Refining a nanobody against the helicase YoaA

The target is YoaA, a DinG family ATP-dependent helicase from Staphylococcus, and the sequence used here may be a single domain of it. The site is a largely hydrophobic surface built from strands, a helical stretch and adjoining loops.

Target sequence: MGMATYAVVDLETTGNQLDFDDIIQIGITFVRNNQIIDTYHSMIRTNLEIPPFIQALTSIEENMLQQAPYFNQVAQEIYDKIKDCIFVAHNVDFDLNFIKKAFKDCNIQYRPKKVIDTLEIFKIAFPTDKSYH

Starting nanobody: QVQLVESGGGLVQAGGSLRLSCAASGSIDLILIMGWYRQAPGKERELVAAIFFLGEPMYADSVKGRFTISRDNAKNTVYLQMNSLKPEDTAVYYCNFIVFKEEDEFVSEDPYWGKGTPVTVSS

Predicted structure:
């Protein structure tokens, strides 16, 4: 019987610069025994302007964030949910580095035991130049 | 141990349809990718379709629009609906799961293959 819980994390940010950009949306799907057992979702308020390109790409507008919590208001809840999970994301260094920094800014050290990059698994499963749709 | 069992193959006339199924048994933490491959006599095995746990399905160009992959995570099962079949679709079809397991302090990623189900499309 599998006892591990996998946290599949998907972030939206104001940009791709770890030191200058903020998380504005976090979604987490929790998986155990190949079944979804829980989900978490929150918009995350930022004091940064959201560039129009990002608004178009994500469909996240500044008015959607006005009533959202800042990350520090939800940090402990998120940490308690994922601290014992295997961290899973597409292109995992992006999501992992952003969430680690967000936690560190809240004085929480997040060090997942194990990390899975679904992009790397895709490359291994479907190697080469072939086009897939 | 994980074991994969394909079903649904057979003989069908061109233009017809078949639905393949592949179910996994055993203790499974996460099946991240479920896929279908095929191998015709004298040819290399090729990817037909794949589906990630939470992602969009992906298809080889040769089957796009005719084949649909889907998964039922509660049953650890992947399906391949094959419509508008052509003689060139004749092959042995194999399912493949990429399974993650936590063992000791490591997560391993192991591919599992079915034994194959033959599909013959006659003209």
């Amino acid at each position: 019987m599998g006892m591990a819980t996998y946290a599949v994390v998907d972030l939206e940010t104001t940009g791709n610069q770890l030191d200058f950009d903020d998380i504005i949306q976090i979604g987490i799907t929790f998986v155990r025994n190949n079944q979804i057992i829980d989900t978490y979702h929150s918009m995350i308020r930022t004091n940064l302007e959201i560039p129009p390109f990002i608004q178009a790409l994500t469909s996240i507008e500044e008015n959607m964030l006005q009533q959202a919590p800042y990350f520090n208001q939800v940090a402990q809840e998120i940490y308690d949910k994922i601290k014992d999970c295997i961290f899973v994301a597409h292109n995992v260094d992006f999501d992992l580095n952003f969430i680690k920094k967000a936690f560190k800014d809240c004085n929480i050290q997040y060090r997942p035991k194990k990390v899975i990059d679904t992009l790397e698994i895709f490359k291994i499963a479907f190697p080469t130049d072939k086009s897939y749709h | 141990q994980v074991q994969l069992v394909e079903s649904g193959g057979g003989l069908v006339q061109a233009g017809g349809s078949l639905r393949l199924s592949c179910a996994a048994s055993g203790s499974i933490d996460l099946i991240l990718i479920m896929g279908w491959y095929r191998q015709a006599p004298g040819k290399e095995r090729e990817l037909v379709a794949a589906i990630f746990f939470l992602g969009e399905p992906m298809y080889a160009d040769s089957v796009k629009g005719r084949f649909t992959i889907s998964r039922d995570n509660a049953k650890n099962t992947v399906y391949l609906q094959m419509n508008s079949l052509k003689p060139e679709d004749t092959a042995v079809y194999y399912c493949n799961f990429i399974v993650f397991k936590e063992e000791d302090e490591f997560v391993s990623e192991d591919p599992y293959w079915g034994k194959g189900t033959p599909v013959t499309v006659s003209s």

Residues are numbered sequentially along each chain, with no antibody numbering scheme. All structures and binding effects here come from computation, not measurement. Each round makes one change to the parent sequence, meaning the best design so far.

Round 1 makes E105G in CDR3, which is predicted to leave the binder on par with the parent sequence. Glu105 only grazes target Lys114, and glycine makes no lasting contact. Binder Glu102 also loses its salt bridge to that lysine, suggesting that this charge pair contributes little. The change is not kept.

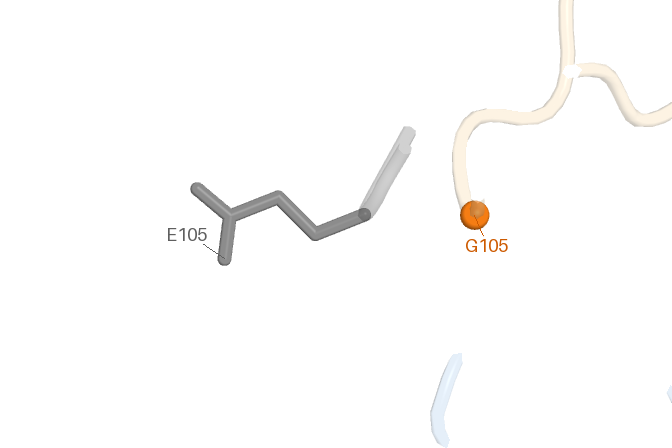
E105G, with the old binder laid onto the new pose and no target residue near enough to draw; close-ups show old side chains in gray, new ones in orange and target residues in blue. Here and below, any dashes link polar atoms that lie close in one sampled model; the text counts only contacts that most of the models share.

Round 2 makes I98Y in CDR3, and in the predictions it appears to boost binding. Isoleucine rests against Ala125 of the target helix, while tyrosine reaches both Ala125 and Ile121. Binder Phe52 and Met58 also gain contact with target Phe126, although a few contacts elsewhere are lost. The larger ring probably covers this nonpolar helix face more fully. Tyr98 is carried forward.

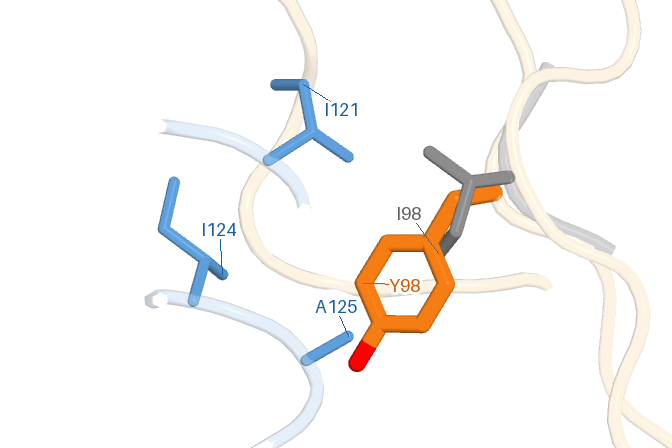
I98Y beside target Ile121, Ile124 and Ala125.

With S27A in round 3, the modelled hold on the target is essentially unchanged. Ser27 in CDR1 merely brushes target Met1 and Gly2, and alanine has no steady partner. The hydroxyl seems to matter little at this edge of the interface, and the parent sequence stands.

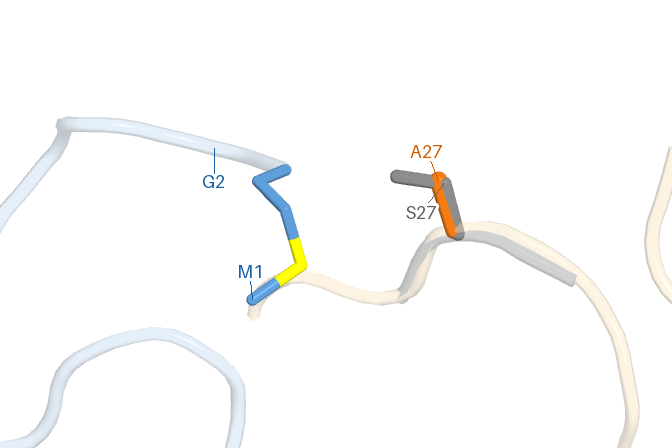
S27A near target Met1 and Gly2.

Once D29A is made in round 4, the binder is expected to grip the target far more loosely than the parent sequence does. Asp29 in CDR1 lies against target Tyr6 and hydrogen-bonds to it, while its backbone pairs with that of target Asn34. Alanine preserves only the backbone bond. A carboxylate is a good acceptor for a tyrosine hydroxyl, so losing the Tyr6 interaction is the likely cause. Asp29 stays.

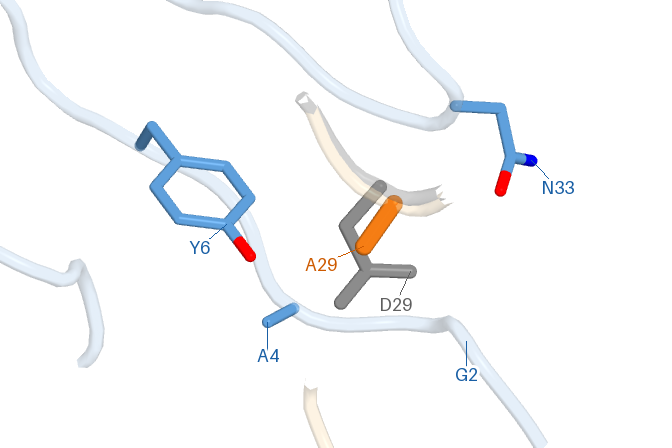
D29A with target Gly2, Ala4, Tyr6 and Asn33.

Applied to the parent sequence in round 5, S27D is computed to be about neutral for binding. Serine skims target Met1 and Gly2, whereas aspartate skims only Met1, and binder Phe52 loses contact with target Phe126. The added charge finds no firm partner, which again suggests a peripheral position. Serine is retained.

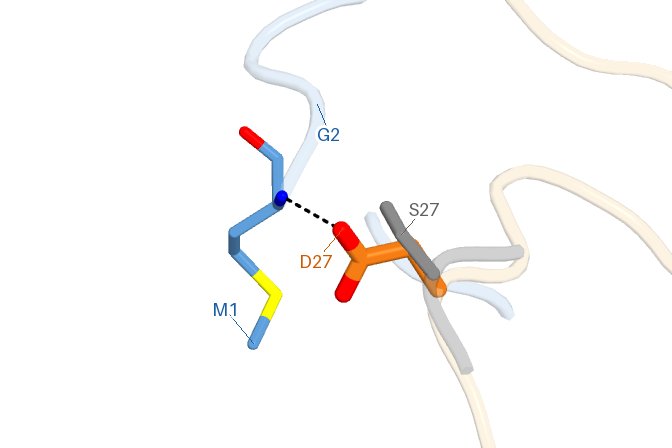
S27D near target Met1 and Gly2.

In round 6, the F100I mutant looks like an improvement in predicted binding. Both side chains at this CDR3 position sit against Tyr6 and Ile116 on the target strands. Around them, binder Leu32 regains target Thr118, binder Asn73 gains a backbone hydrogen bond with target Asn34, and binder Glu102 trades a hydrogen bond to target Lys114 for packing against Ile86. Binder Ile33 and Val107 lose target Ile121. The compact, branched side chain may let the loops settle better, though no single contact explains the gain. Ile100 joins the parent sequence.

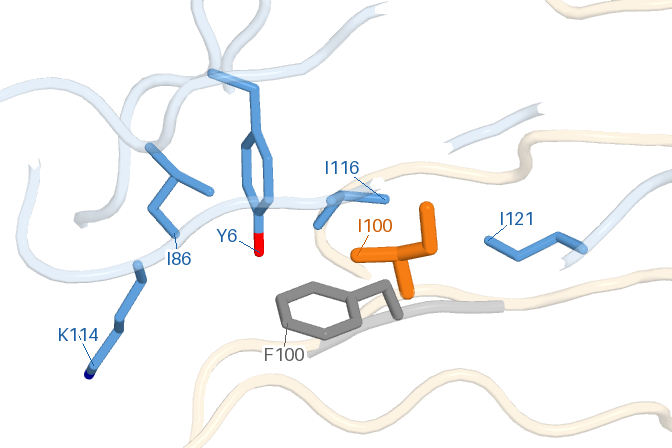
F100I among target Tyr6, Ile86, Lys114, Ile116 and Ile121.

Round 7 makes I100V, which is predicted to give a binder inferior to the parent sequence. Valine still meets target Tyr6 and Ile116, and contacts are even added elsewhere, including one from binder Glu109 to target Ile116. The contacts therefore do not explain the loss, although a side chain one carbon smaller may fit less snugly. Ile100 stays.

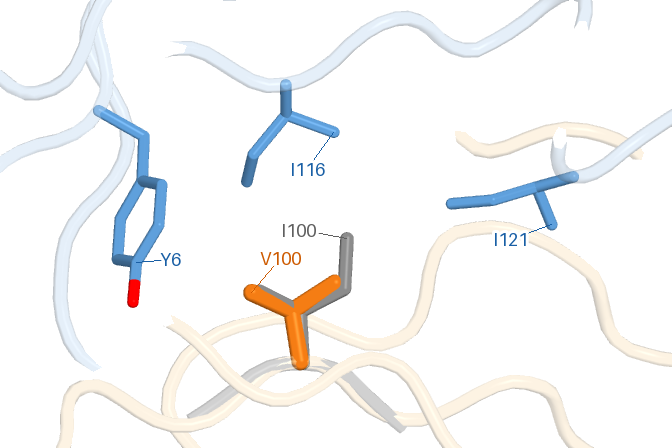
I100V with target Tyr6, Ile116 and Ile121.

Round 8 makes D110R in CDR3, and in the modelling it appears to compromise binding. Neither residue touches the target steadily, and the only contact lost is between binder Met58 and target Phe126. Reversing the charge might disturb the loop indirectly, but the cause is unclear. The change is dropped.

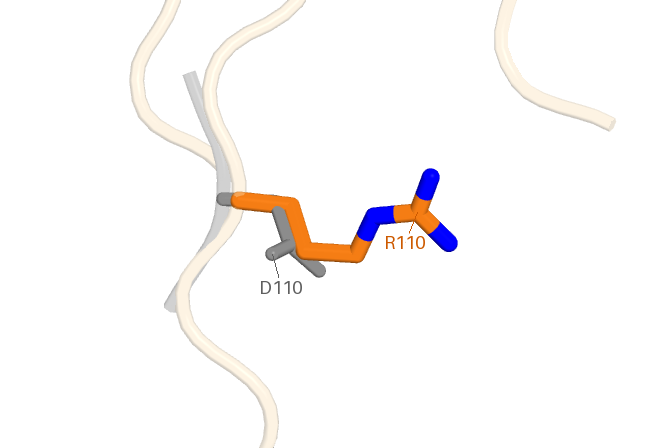
D110R, with no target residue close enough to draw.

With F53L in round 9, the predicted hold on the target loosens. Phe53 in CDR2 spreads across target Val31, Asn34, Gln35 and Ile36, of which leucine reaches only Val31. A new contact from binder Leu30 to that valine does not compensate. This patch seems to need the breadth of the ring as well as its hydrophobicity, and Phe53 remains.

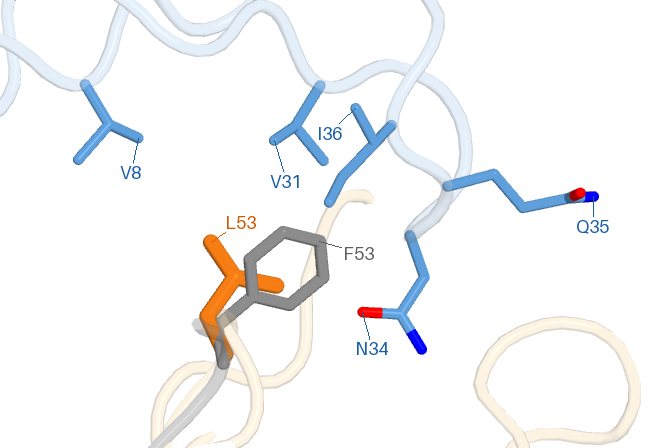
F53L against target Val8, Val31, Asn34, Gln35 and Ile36.

Applied in round 10, E109I is computed to favor binding. Glutamate and isoleucine at this CDR3 position both lie against target Ile121, and binder Leu30 picks up target Val31. With the same partner before and after, the likely gain is chemical: a carboxylate is costly to shield from water, whereas an aliphatic group suits a nonpolar neighbor. Ile109 is carried forward.

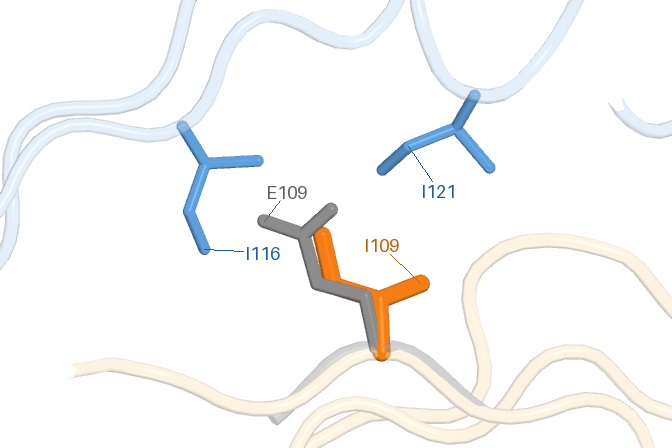
E109I beside target Ile116 and Ile121.

In round 11, the Y98W mutant looks like a wash for predicted binding. Tryptophan keeps tyrosine's contacts with target Ile121 and Ala125 and adds Ile124, while binder Leu32 gains target Phe122. Tyrosine may already supply most of what a ring can offer here, so extra contact need not mean extra affinity. Tyr98 stays.

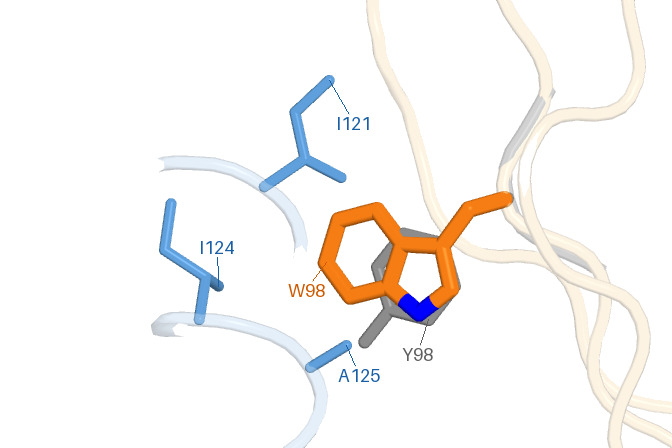
Y98W beside target Ile121, Ile124 and Ala125.

Round 12 makes I33L in CDR1, which is expected to leave the binder inferior to the parent sequence. Isoleucine touches target Phe126, but leucine meets Ile121 and Ala125 instead. Binder Tyr98 loses target Ala125, and binder Phe53 loses target Asn34. New contacts, including hydrogen bonds from binder Tyr59 and Asp61 to target His133, do not make up the difference. Since the two residues are isomers, the position of the branch probably matters. The change is rejected.

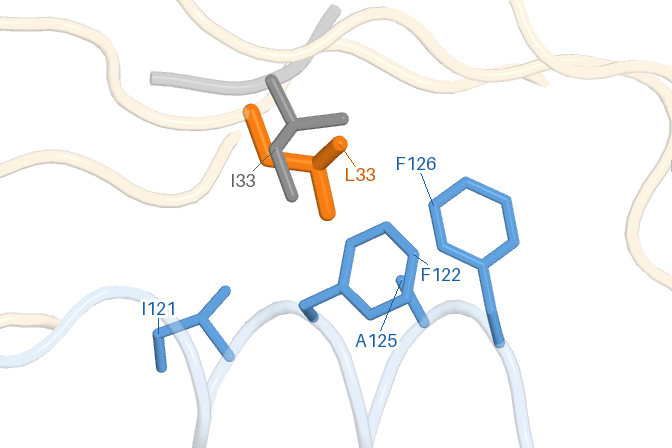
I33L with target Ile121, Phe122, Ala125 and Phe126.

Round 13 makes M58K in CDR2, and its computed effect appears neutral. Methionine leans on target Phe126, whereas lysine forms a salt bridge with target Asp129, and binder Leu32 gains target Phe122. The new interactions seem roughly to repay the lost nonpolar contact. The parent sequence keeps Met58.

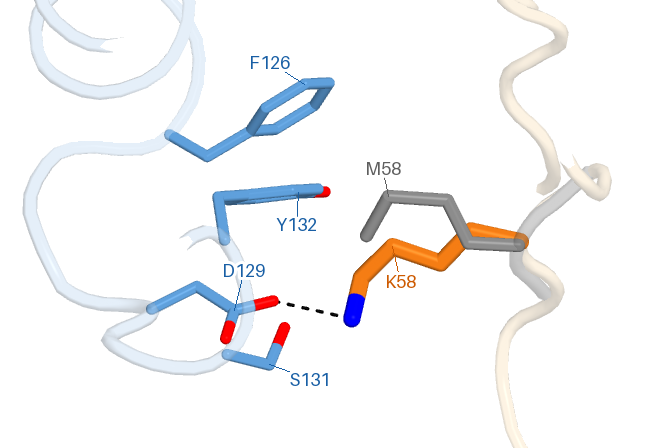
M58K near target Phe126, Asp129, Ser131 and Tyr132.

With K101V in round 14, the modelled hold stays about the same. Lysine and valine at this CDR3 position both make only glancing contact with target Tyr6, so the added hydrophobic group probably has little to cover. The change is not adopted.

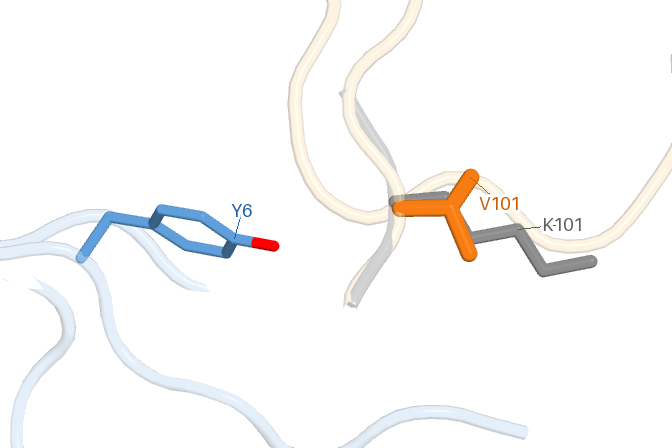
K101V near target Tyr6.

Once I100V is made in round 15, now alongside Ile109, the binder is predicted to grip about as tightly as the parent sequence. Valine again keeps target Tyr6 and Ile116. Binder Ile109 gains target Ile116, while binder Leu30 and Leu32 lose target Val31 and Thr118, respectively. Ile109 may compensate for the smaller residue better than glutamate does in round 7, a reminder that a change can depend on its background. Ile100 is retained.

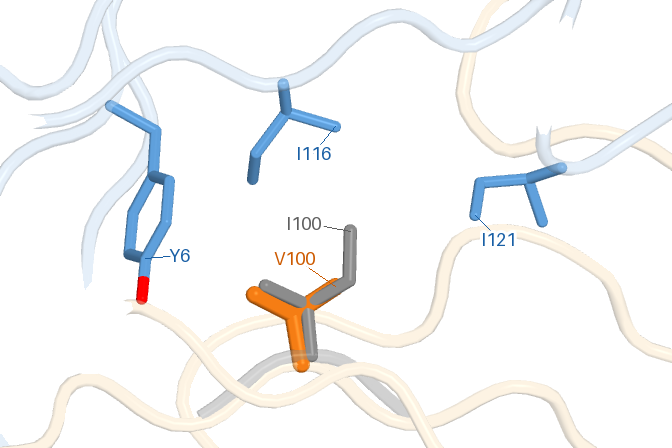
I100V shown with target Tyr6, Ile116 and Ile121.

Applied in round 16, D29F is predicted to disfavor binding strongly. Like alanine, phenylalanine keeps the backbone bond to target Asn34 but loses both the hydrogen bond and the packing with target Tyr6. Nonpolar contacts also shift elsewhere, with binder Phe53 losing target Ile36. That small and large nonpolar residues both fare so poorly points to a need for aspartate's polar interaction. Asp29 stays.

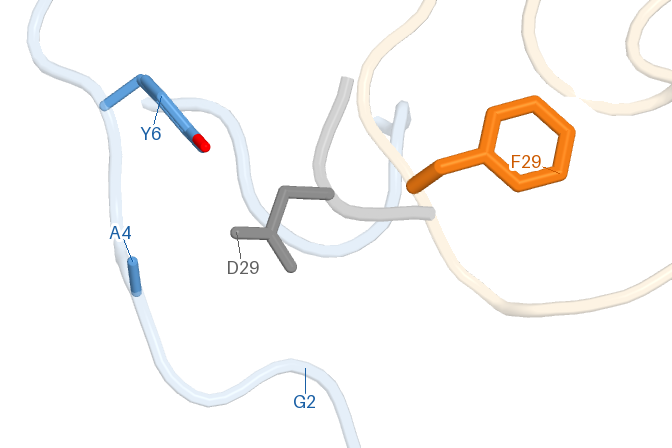
D29F with target Gly2, Ala4 and Tyr6.

The best design overall carries I98Y/F100I/E109I. It is predicted to bind far better than the starting nanobody, and its interface is modelled with confidence.

Final sequence: QVQLVESGGGLVQAGGSLRLSCAASGSIDLILIMGWYRQAPGKERELVAAIFFLGEPMYADSVKGRFTISRDNAKNTVYLQMNSLKPEDTAVYYCNFYVIKEEDEFVSIDPYWGKGTPVTVSS

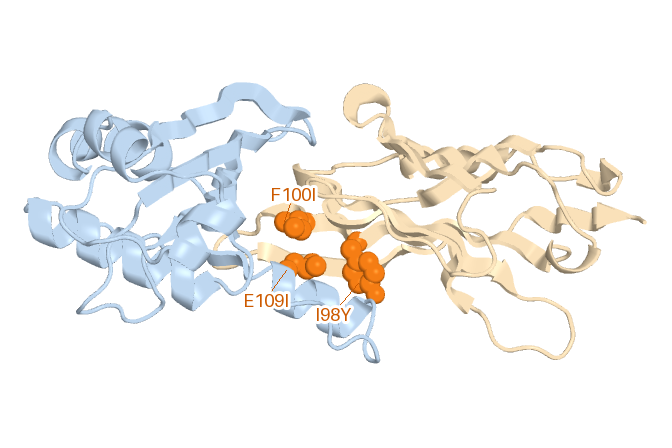
The final complex, with the target in pale blue, the binder in pale orange and the side chains that differ from the start as orange spheres.

Against this target, the predictions favor a polar anchor combined with well-fitted hydrophobic side chains. Binder Asp29 supplies the anchor at target Tyr6, while hydrogen bonds from CDR1 and the framework hold target Asn34. Binder Phe53 spreads a broad ring between target Val31 and Ile36, and the beta-branched Ile33 of the binder meets target Phe126. In CDR3, the predictions favor tyrosine or tryptophan at 98 against the target helix, isoleucine at 109 against target Ile121, and isoleucine at 100 against target Tyr6 and Ile116, with valine tolerated once Ile109 is present.

They disfavor nonpolar replacements for binder Asp29 most strongly, and also leucine at 33 or 53 and arginine at 110. The changes tried at binder positions 27, 58, 101 and 105 make little predicted difference. The predicted gains all come from refining the shape or chemistry of side chains that already lie on the target's nonpolar surface.